# Shaping a nanobody against an acylphosphatase

The target is an acylphosphatase from Hyphomicrobiales, a small enzyme that hydrolyzes acyl phosphates. The site spans a helix, a neighboring strand and nearby loops.

Target sequence: MAQASNAREQMILRGEFSAGSFVPWIEAYAHKLGLTGIIQKADSGRIELQLEGPPELVDAMEVGCLLGPIDIWVETIERTPDTEPPQHRV

Starting nanobody: EVQLVESGGGLVQPGGSLRLSCAASGFTFSDYWMSWVRQAPGKGLEWIGRIYTDGSTNYNPSLKSLVTISRDNSKNTLYLQMNSLRAEDTATYYCAKLKLYFRFPGYPKLDYEYWGQGTTVTVSS

Backbone model:
């Protein structure tokens, strides 16, 4: 399985949205893609995710977030390789 | 120690309204997502909705027209406003501090870290 090794990445989303408008969509889309991960922070205009899964699906998640629900504007997404295991938000 | 104390339950007639409160202590309330959940007699837990740190909300679609969740961070208090109450809304209502964790693939799971003791609402003519 050539893509069996997983990427682990932090993804920071910034734009014009509320947590309530974007978080449920992110949860549903990540689930549809089969990615694992956590939401570390979600506030107005900023969401921080840790994602783990095949690199192609992490890429698909980024594309999905940019296109998102019609009432969402994502201005930037920062991706950073994450060597730490996923952690629960405190 | 984390404590969540619900209040405001009681007997209400069908079509009536009620506001429940949840007093929170032992943690930085303004930093956490919060939820309301209910349990009707003889039934499982039913999620009502959640409120994020920015004050935005999500609701169970079947209850969305009947409920409003709000928070007052200066008073460490979570609220549930219920309108147009029906007999099937009879339940014990709990507030819960969320433990933000979900797993993909598989079904995302909403984990509640701490629970209140509940307050009972009875809707009866």
């Amino acid at each position: 399985m050539a893509q069996a090794s997983n990427a682990r990445e932090q993804m920071i989303l910034r734009g014009e949205f509320s947590a309530g408008s974007f978080v449920p969509w992110i949860e549903a889309y990540a689930h549809k893609l089969g990615l694992t991960g956590i939401i570390q922070k979600a506030d107005s205009g900023r969401i921080e995710l840790q994602l783990e899964g095949p690199p192609e699906l992490v890429d698909a998640m980024e594309v999905g977030c940019l296109l998102g629900p019609i009432d969402i504007w994502v201005e930037t997404i920062e991706r950073t390789p994450d060597t730490e295991p996923p952690q629960h938000r405190v | 120690e984390v404590q969540l104390v619900e209040s405001g339950g009681g007997l209400v007639q069908p079509g009536g309204s009620l506001r429940l409160s949840c007093a929170a202590s032992g943690f930085t309330f303004s930093d956490y997502w919060m939820s309301w959940v209910r349990q009707a007699p003889g039934k499982g837990l039913e999620w009502i909705g959640r409120i994020y740190t920015d004050g935005s909300t999500n609701y169970n679609p079947s209850l969305k027209s009947l409920v409003t969740i709000s928070r007052d961070n200066s008073k460490n208090t979570l609220y549930l406003q219920m309108n147009s109450l029906r007999a099937e809304d009879t339940a014990t209502y709990y507030c819960a501090k969320l433990k933000l964790y979900f797993r993909f693939p598989g079904y995302p799971k909403l984990d509640y870290e701490y629970w209140g003791q509940g307050t009972t609402v009875t809707v009866s003519s």

Numbering is sequential along each chain and follows no antibody scheme. Nothing here is measured: all structures and outcomes are computed predictions. Each step alters the nanobody and is compared with the reference, the best design so far.

## 1. Tryptophan 33 to phenylalanine

Trp33, in CDR1, rests against target Val23, Ile39 and Ala42. So, the variant versus the reference: the variant is predicted to bind tighter, and it becomes the reference. Phe33 keeps target Ile39 and Ala42 and trades Val23 for Lys41. The smaller ring may fit more easily beside the strand.

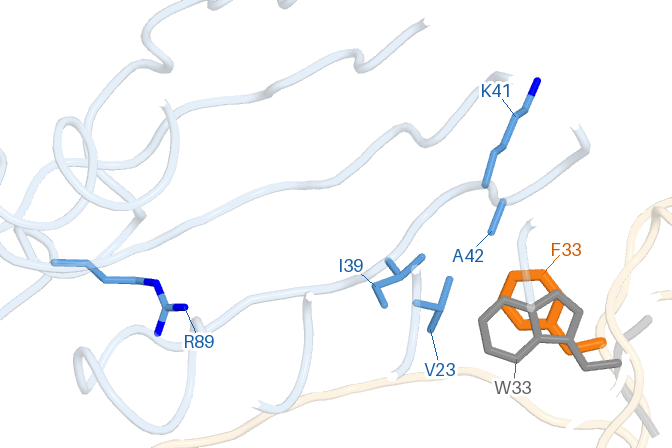
Tryptophan 33 (gray) to phenylalanine (orange), with target Val23, Ile39, Lys41 and Ala42 in blue. Throughout, dashed lines are the polar contacts of just the one model drawn; a bond that most other predictions lack is treated as absent in the text.

## 2. Serine 56 to leucine, asparagine 58 to arginine, phenylalanine 102 to tyrosine

In CDR2, Ser56 and Asn58 hydrogen-bond to the backbone of target Gly20. Phe102, in CDR3, lies between helix and strand, against target residues including Ala30, Ile39 and Leu51. Let's talk about this trio. It badly hurts predicted binding and is dropped. No reliable pose emerges, perhaps because the bonds to Gly20 need short polar side chains.

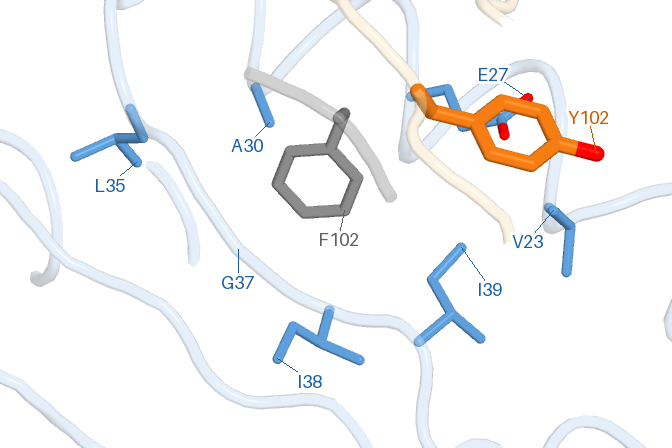
Phenylalanine 102 to tyrosine, overlaid on the reference pose, with target Glu27, Ala30 and Ile39.

## 3. Tyrosine 52 to leucine, leucine 100 to lysine, phenylalanine 102 to tryptophan

Tyr52 covers target Ala19, Gly20 and Val23, while Leu100 and Phe102 both touch target Ile39. Relative to the reference, this variant is expected to bind far worse. Its placement is uncertain. Adding charge and bulk may disturb these largely nonpolar contacts.

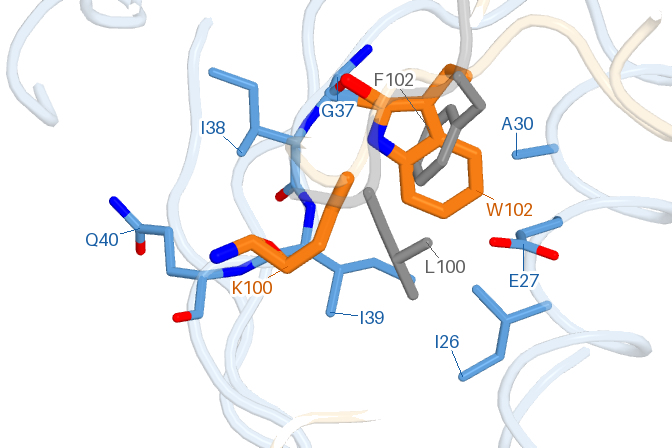
Phenylalanine 102 to tryptophan and leucine 100 to lysine, with target Glu27, Ala30 and Ile39.

## 4. Phenylalanine 33 to tyrosine, tyrosine 52 to methionine, glycine 106 to threonine

Phe33 meets the target strand, Tyr52 covers the start of the helix, and the Gly106 backbone hydrogen-bonds to target His31. So, this variant versus the reference: modelled binding is far weaker. With no dependable structure, the lost ring at 52 and the lost flexibility at 106 are only suspects.

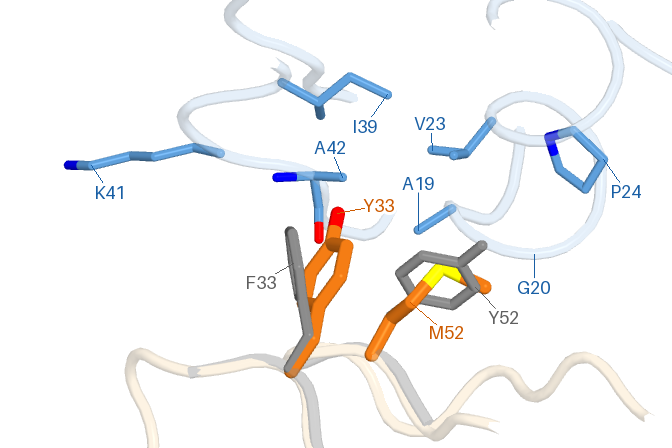
Tyrosine 52 to methionine and phenylalanine 33 to tyrosine, overlaid on the reference pose, with target Ala19, Val23 and Ile39.

## 5. Phenylalanine 33 to aspartate, aspartate 54 to serine, leucine 100 to phenylalanine

Phe33 and Leu100 touch target Ile39, and Asp54 hydrogen-bonds to the backbones of target Ala19 and Ser44. Consider these substitutions together. They greatly reduce predicted binding. The nanobody finds no settled position. One plausible cost is a carboxylate beside the hydrophobic Ile39.

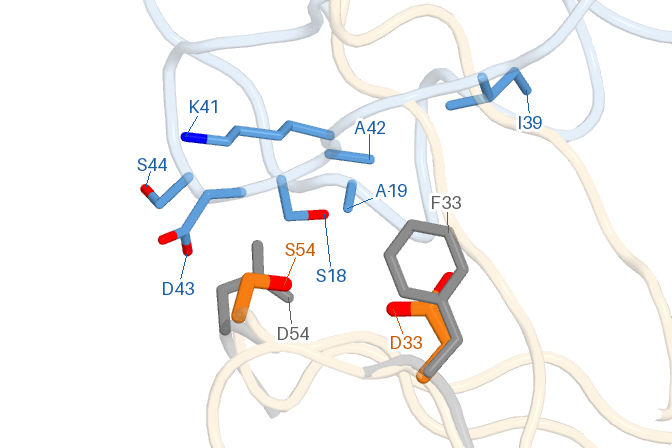
Aspartate 54 to serine and phenylalanine 33 to aspartate, overlaid on the reference pose, with target Ala19, Ile39 and Ser44.

## 6. Aspartate 54 to arginine, asparagine 58 to serine, arginine 103 to isoleucine

Asp54 makes its hydrogen bonds near the like charge of target Asp43. Asn58 contacts target Gly20 and Pro24, and Arg103 has no consistent partner. Relative to the reference, expected binding is much worse. No clear pose results. Arginine could relieve the repulsion, but the aspartate's hydrogen bonds may be worth more.

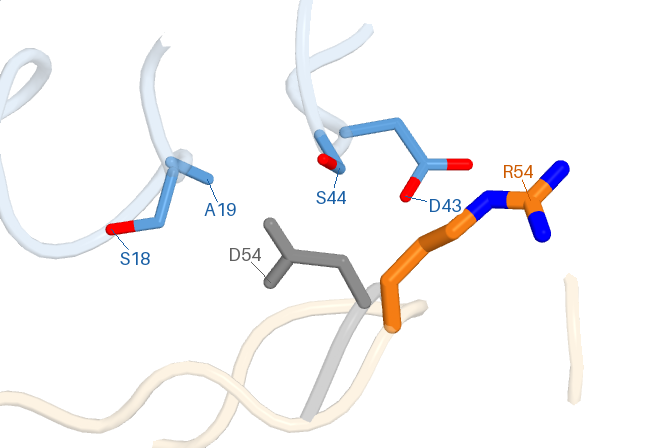
Aspartate 54 to arginine, overlaid on the reference pose, with target Ala19, Asp43 and Ser44.

## 7. Serine 56 to methionine

Ser56 hydrogen-bonds to the backbone of target Gly20. So, Met56 versus the reference: the variant is predicted to bind far more weakly. This substitution alone leaves the pose uncertain, probably because methionine lacks the hydroxyl and needs more room. Losing Ser56 could likewise account for step 2.

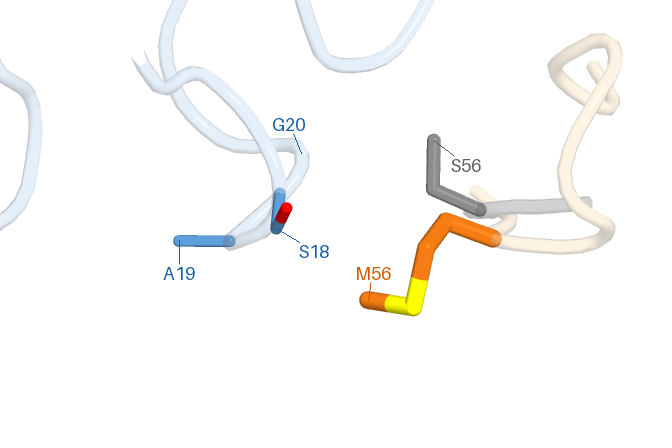
Serine 56 to methionine, with target Ser18, Ala19 and Gly20.

## 8. Asparagine 58 to serine, phenylalanine 102 to leucine, glutamate 113 to aspartate

Asn58 contacts target Gly20 and Pro24. Phe102 fills the patch between helix and strand, and its backbone pairs with that of target Gly37. Glu113 makes no lasting contact. Let's talk about this combination. It helps predicted binding, and all three substitutions enter the reference.

The pose shifts. Leu102 lies against target Ile39 and pairs with its backbone, while Phe104 takes over the backbone bond to target Gly37. Tyr101 gains target Gln40. In exchange, Ser58 only grazes its partners, Leu100 leaves target Ile39, Phe33 loosens from target Ala42, and Asp54 loses a backbone bond to target Asp43. CDR3 may sit better in this new register, though no single substitution can be credited.

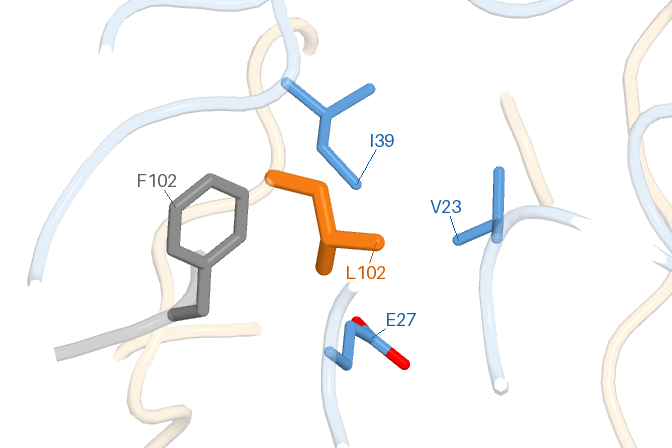
Phenylalanine 102 to leucine, with the old binder overlaid on the new pose beside target Val23, Glu27 and Ile39.

## 9. Tyrosine 52 to methionine, threonine 53 to lysine, aspartate 54 to serine

Tyr52 covers the start of the target helix. Thr53 hydrogen-bonds to target Ala42 and Asp43, and Asp54 to target Ala19 and Ser44. Relative to the reference, this variant is expected to bind far worse. It has no trustworthy pose, plausibly because so much of CDR2's grip changes at once.

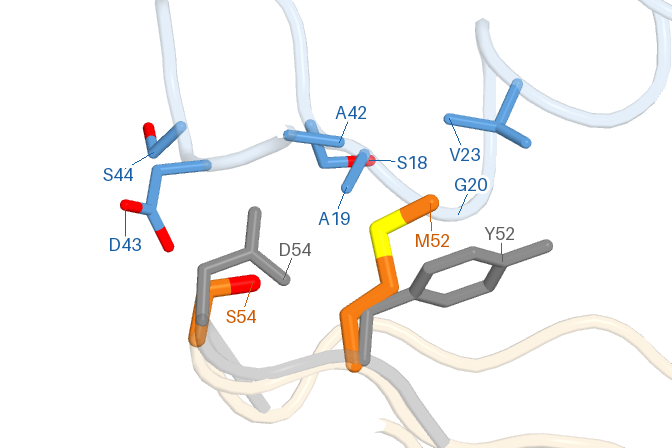
Tyrosine 52 to methionine and aspartate 54 to serine, overlaid on the reference pose, with target Ala19, Val23 and Ser44.

## 10. Phenylalanine 33 to tryptophan, tyrosine 52 to arginine, phenylalanine 104 to tryptophan

Phe33 brushes target Ala42, and Tyr52 sits on the helix. Phe104 now nestles among target Ala30, Thr36 through Ile39, and Leu51. So, this variant versus the reference: computed binding is far weaker. The complex is poorly defined. A charge at 52 or a larger ring at 104 may not fit.

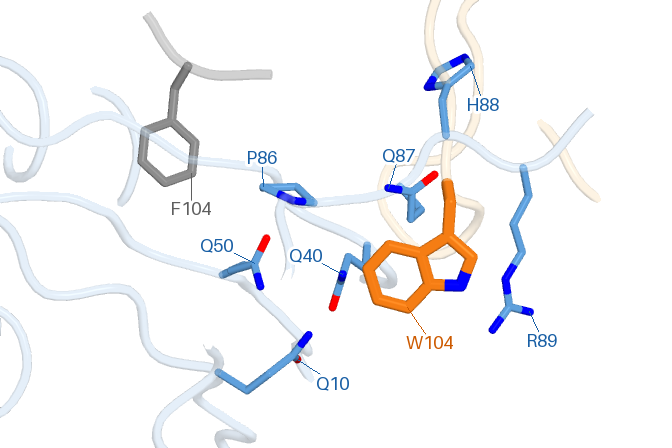
Phenylalanine 104 to tryptophan, overlaid on the reference pose, with target Gln40, Gln50 and His88.

## 11. Leucine 100 to phenylalanine

Leu100 no longer has a regular target partner. Let's talk about a ring here. It leaves predicted binding about the same and is not kept. Phe100 skims target Gln40, Tyr101 loses that residue, and Phe33 regains target Ala42. These small changes may cancel.

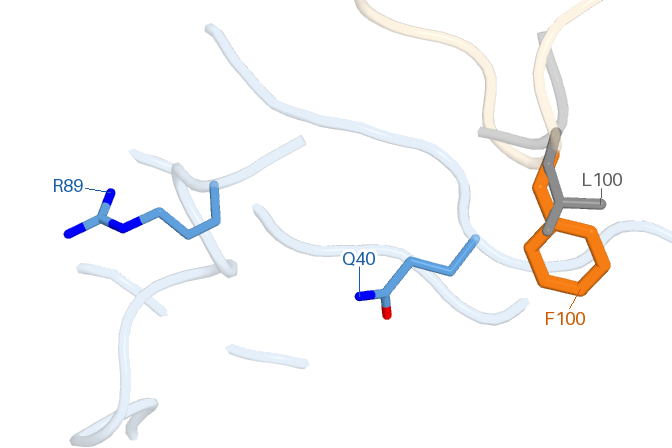
Leucine 100 to phenylalanine, with target Gln40 and Arg89.

## 12. Phenylalanine 104 to arginine

Phe104 occupies the patch lined by target Ala30, Ile39 and Leu51. Relative to the reference, Arg104 is predicted to bind far worse. The nanobody cannot be placed reliably. This largely nonpolar surface probably offers little compensation for burying a charge.

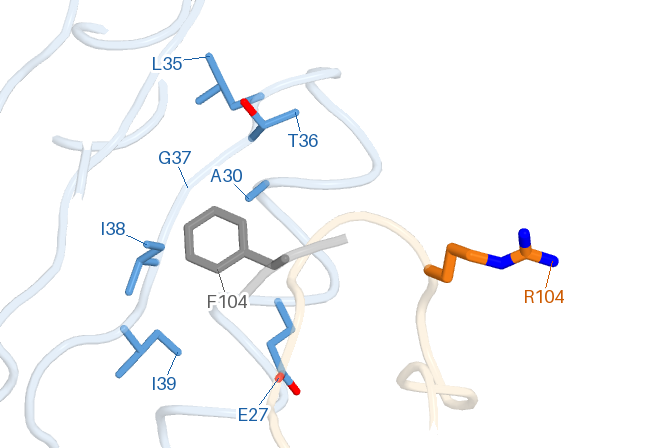
Phenylalanine 104 to arginine, overlaid on the reference pose, with target Ala30, Gly37 and Ile39.

## 13. Proline 105 to glycine, tyrosine 107 to aspartate, aspartate 111 to asparagine

Pro105 leans on target Thr36, while Tyr107 and Asp111 have no persistent target contacts. So, this variant versus the reference: it is modelled to bind tighter, and all three substitutions carry forward. Gly105 lightly meets target Leu35 and Thr36, and Phe33 regains target Ala42. These contacts do little to explain the gain, which may come from the loop's conformation.

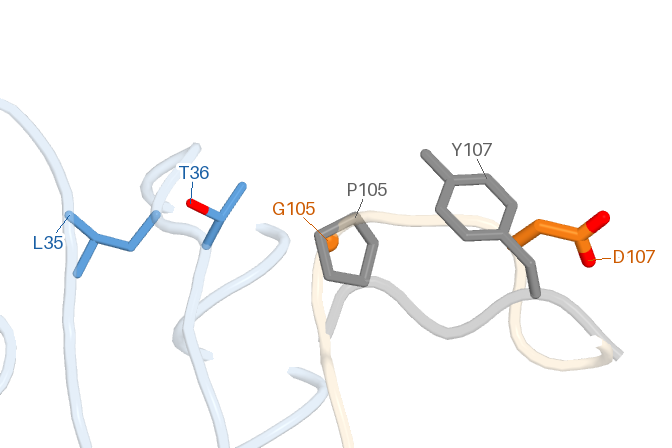
Proline 105 to glycine and tyrosine 107 to aspartate, with target Leu35 and Thr36.

## 14. Serine 58 to asparagine, leucine 102 to phenylalanine, asparagine 111 to aspartate

Ser58 grazes target Gly20 and Pro24, Leu102 pairs with the backbone of target Ile39, and Asn111 has no fixed partner. Consider restoring these starting residues. Doing so sharply lowers predicted binding, and the reference stands.

Asn58 recovers its hydrogen bond to target Gly20 and Phe102 presses against target Ile39, but Phe104 loses target Ile38. The added ring may unsettle Phe104, although the contacts hardly explain so large a drop. Added contacts need not mean a better design.

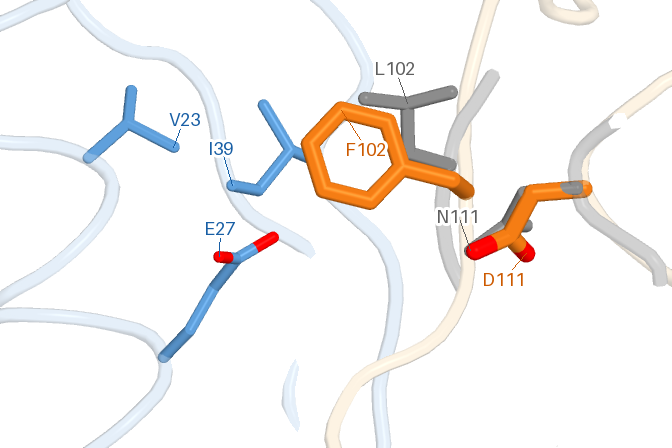
Leucine 102 to phenylalanine and asparagine 111 to aspartate, with target Val23, Glu27 and Ile39.

## 15. Arginine 50 to asparagine, aspartate 54 to isoleucine, serine 56 to histidine

Arg50 forms a salt bridge with target Glu27, while Asp54 and Ser56 hydrogen-bond to the target backbone. Relative to the reference, expected binding is much worse. No convincing pose appears. Asparagine cannot form the salt bridge and isoleucine's side chain cannot hydrogen-bond, so several losses may add up.

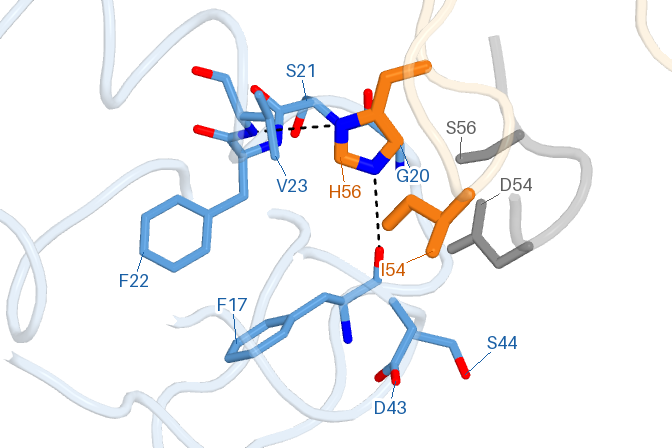
Aspartate 54 to isoleucine and serine 56 to histidine, with target Gly20, Asp43 and Ser44.

## 16. Serine 56 to leucine, phenylalanine 104 to isoleucine, glycine 105 to arginine

Ser56 bonds to target Gly20, Phe104 fills the nonpolar patch, and Gly105 brushes target Leu35 and Thr36. So, this variant versus the reference: predicted binding is far weaker. The pose is unresolved. Given step 7, losing Ser56 may be enough.

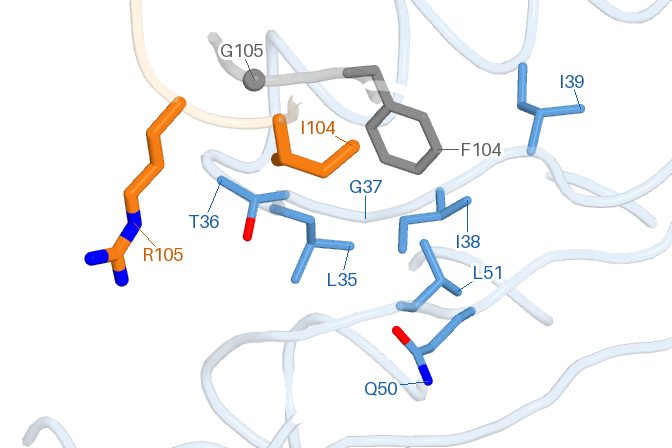
Phenylalanine 104 to isoleucine and glycine 105 to arginine, overlaid on the reference pose, with target Thr36, Ile39 and Leu51.

## What this target wants

The best design comes from step 13 and carries Phe33, Ser58, Leu102, Gly105, Asp107, Asn111 and Asp113. It is predicted to bind far better than the start, with a confidently modelled interface.

Final nanobody: EVQLVESGGGLVQPGGSLRLSCAASGFTFSDYFMSWVRQAPGKGLEWIGRIYTDGSTSYNPSLKSLVTISRDNSKNTLYLQMNSLRAEDTATYYCAKLKLYLRFGGDPKLNYDYWGQGTTVTVSS

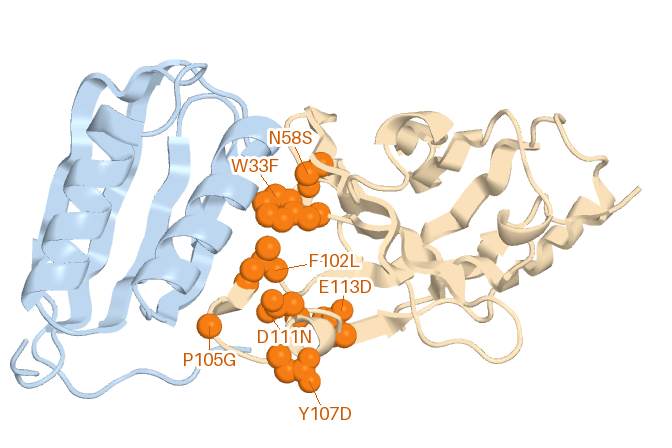
The final complex, with the target pale blue, the binder pale orange and the side chains that differ from the start as orange spheres.

Around the target helix and nearby loops, the predictions favor a closely fitted CDR2. Arg50 supplies a positive charge for target Glu27, Tyr52 lays a ring over target Ala19, Gly20 and Val23, and the short polar Thr53, Asp54 and Ser56 provide hydrogen bonds. Of these, only Ser56 is tested alone.

Along the target strand, they favor phenylalanine over tryptophan at 33, and a CDR3 that pairs backbone to backbone through Leu102 and Phe104, with the Phe104 ring in the nonpolar patch. In this pose, position 100 accepts leucine or phenylalanine.

The clearest things to avoid are a long nonpolar side chain at 56 and a positive charge at 104. Replacing Tyr52 or Asp54 also fares poorly in every prediction, though always alongside other substitutions.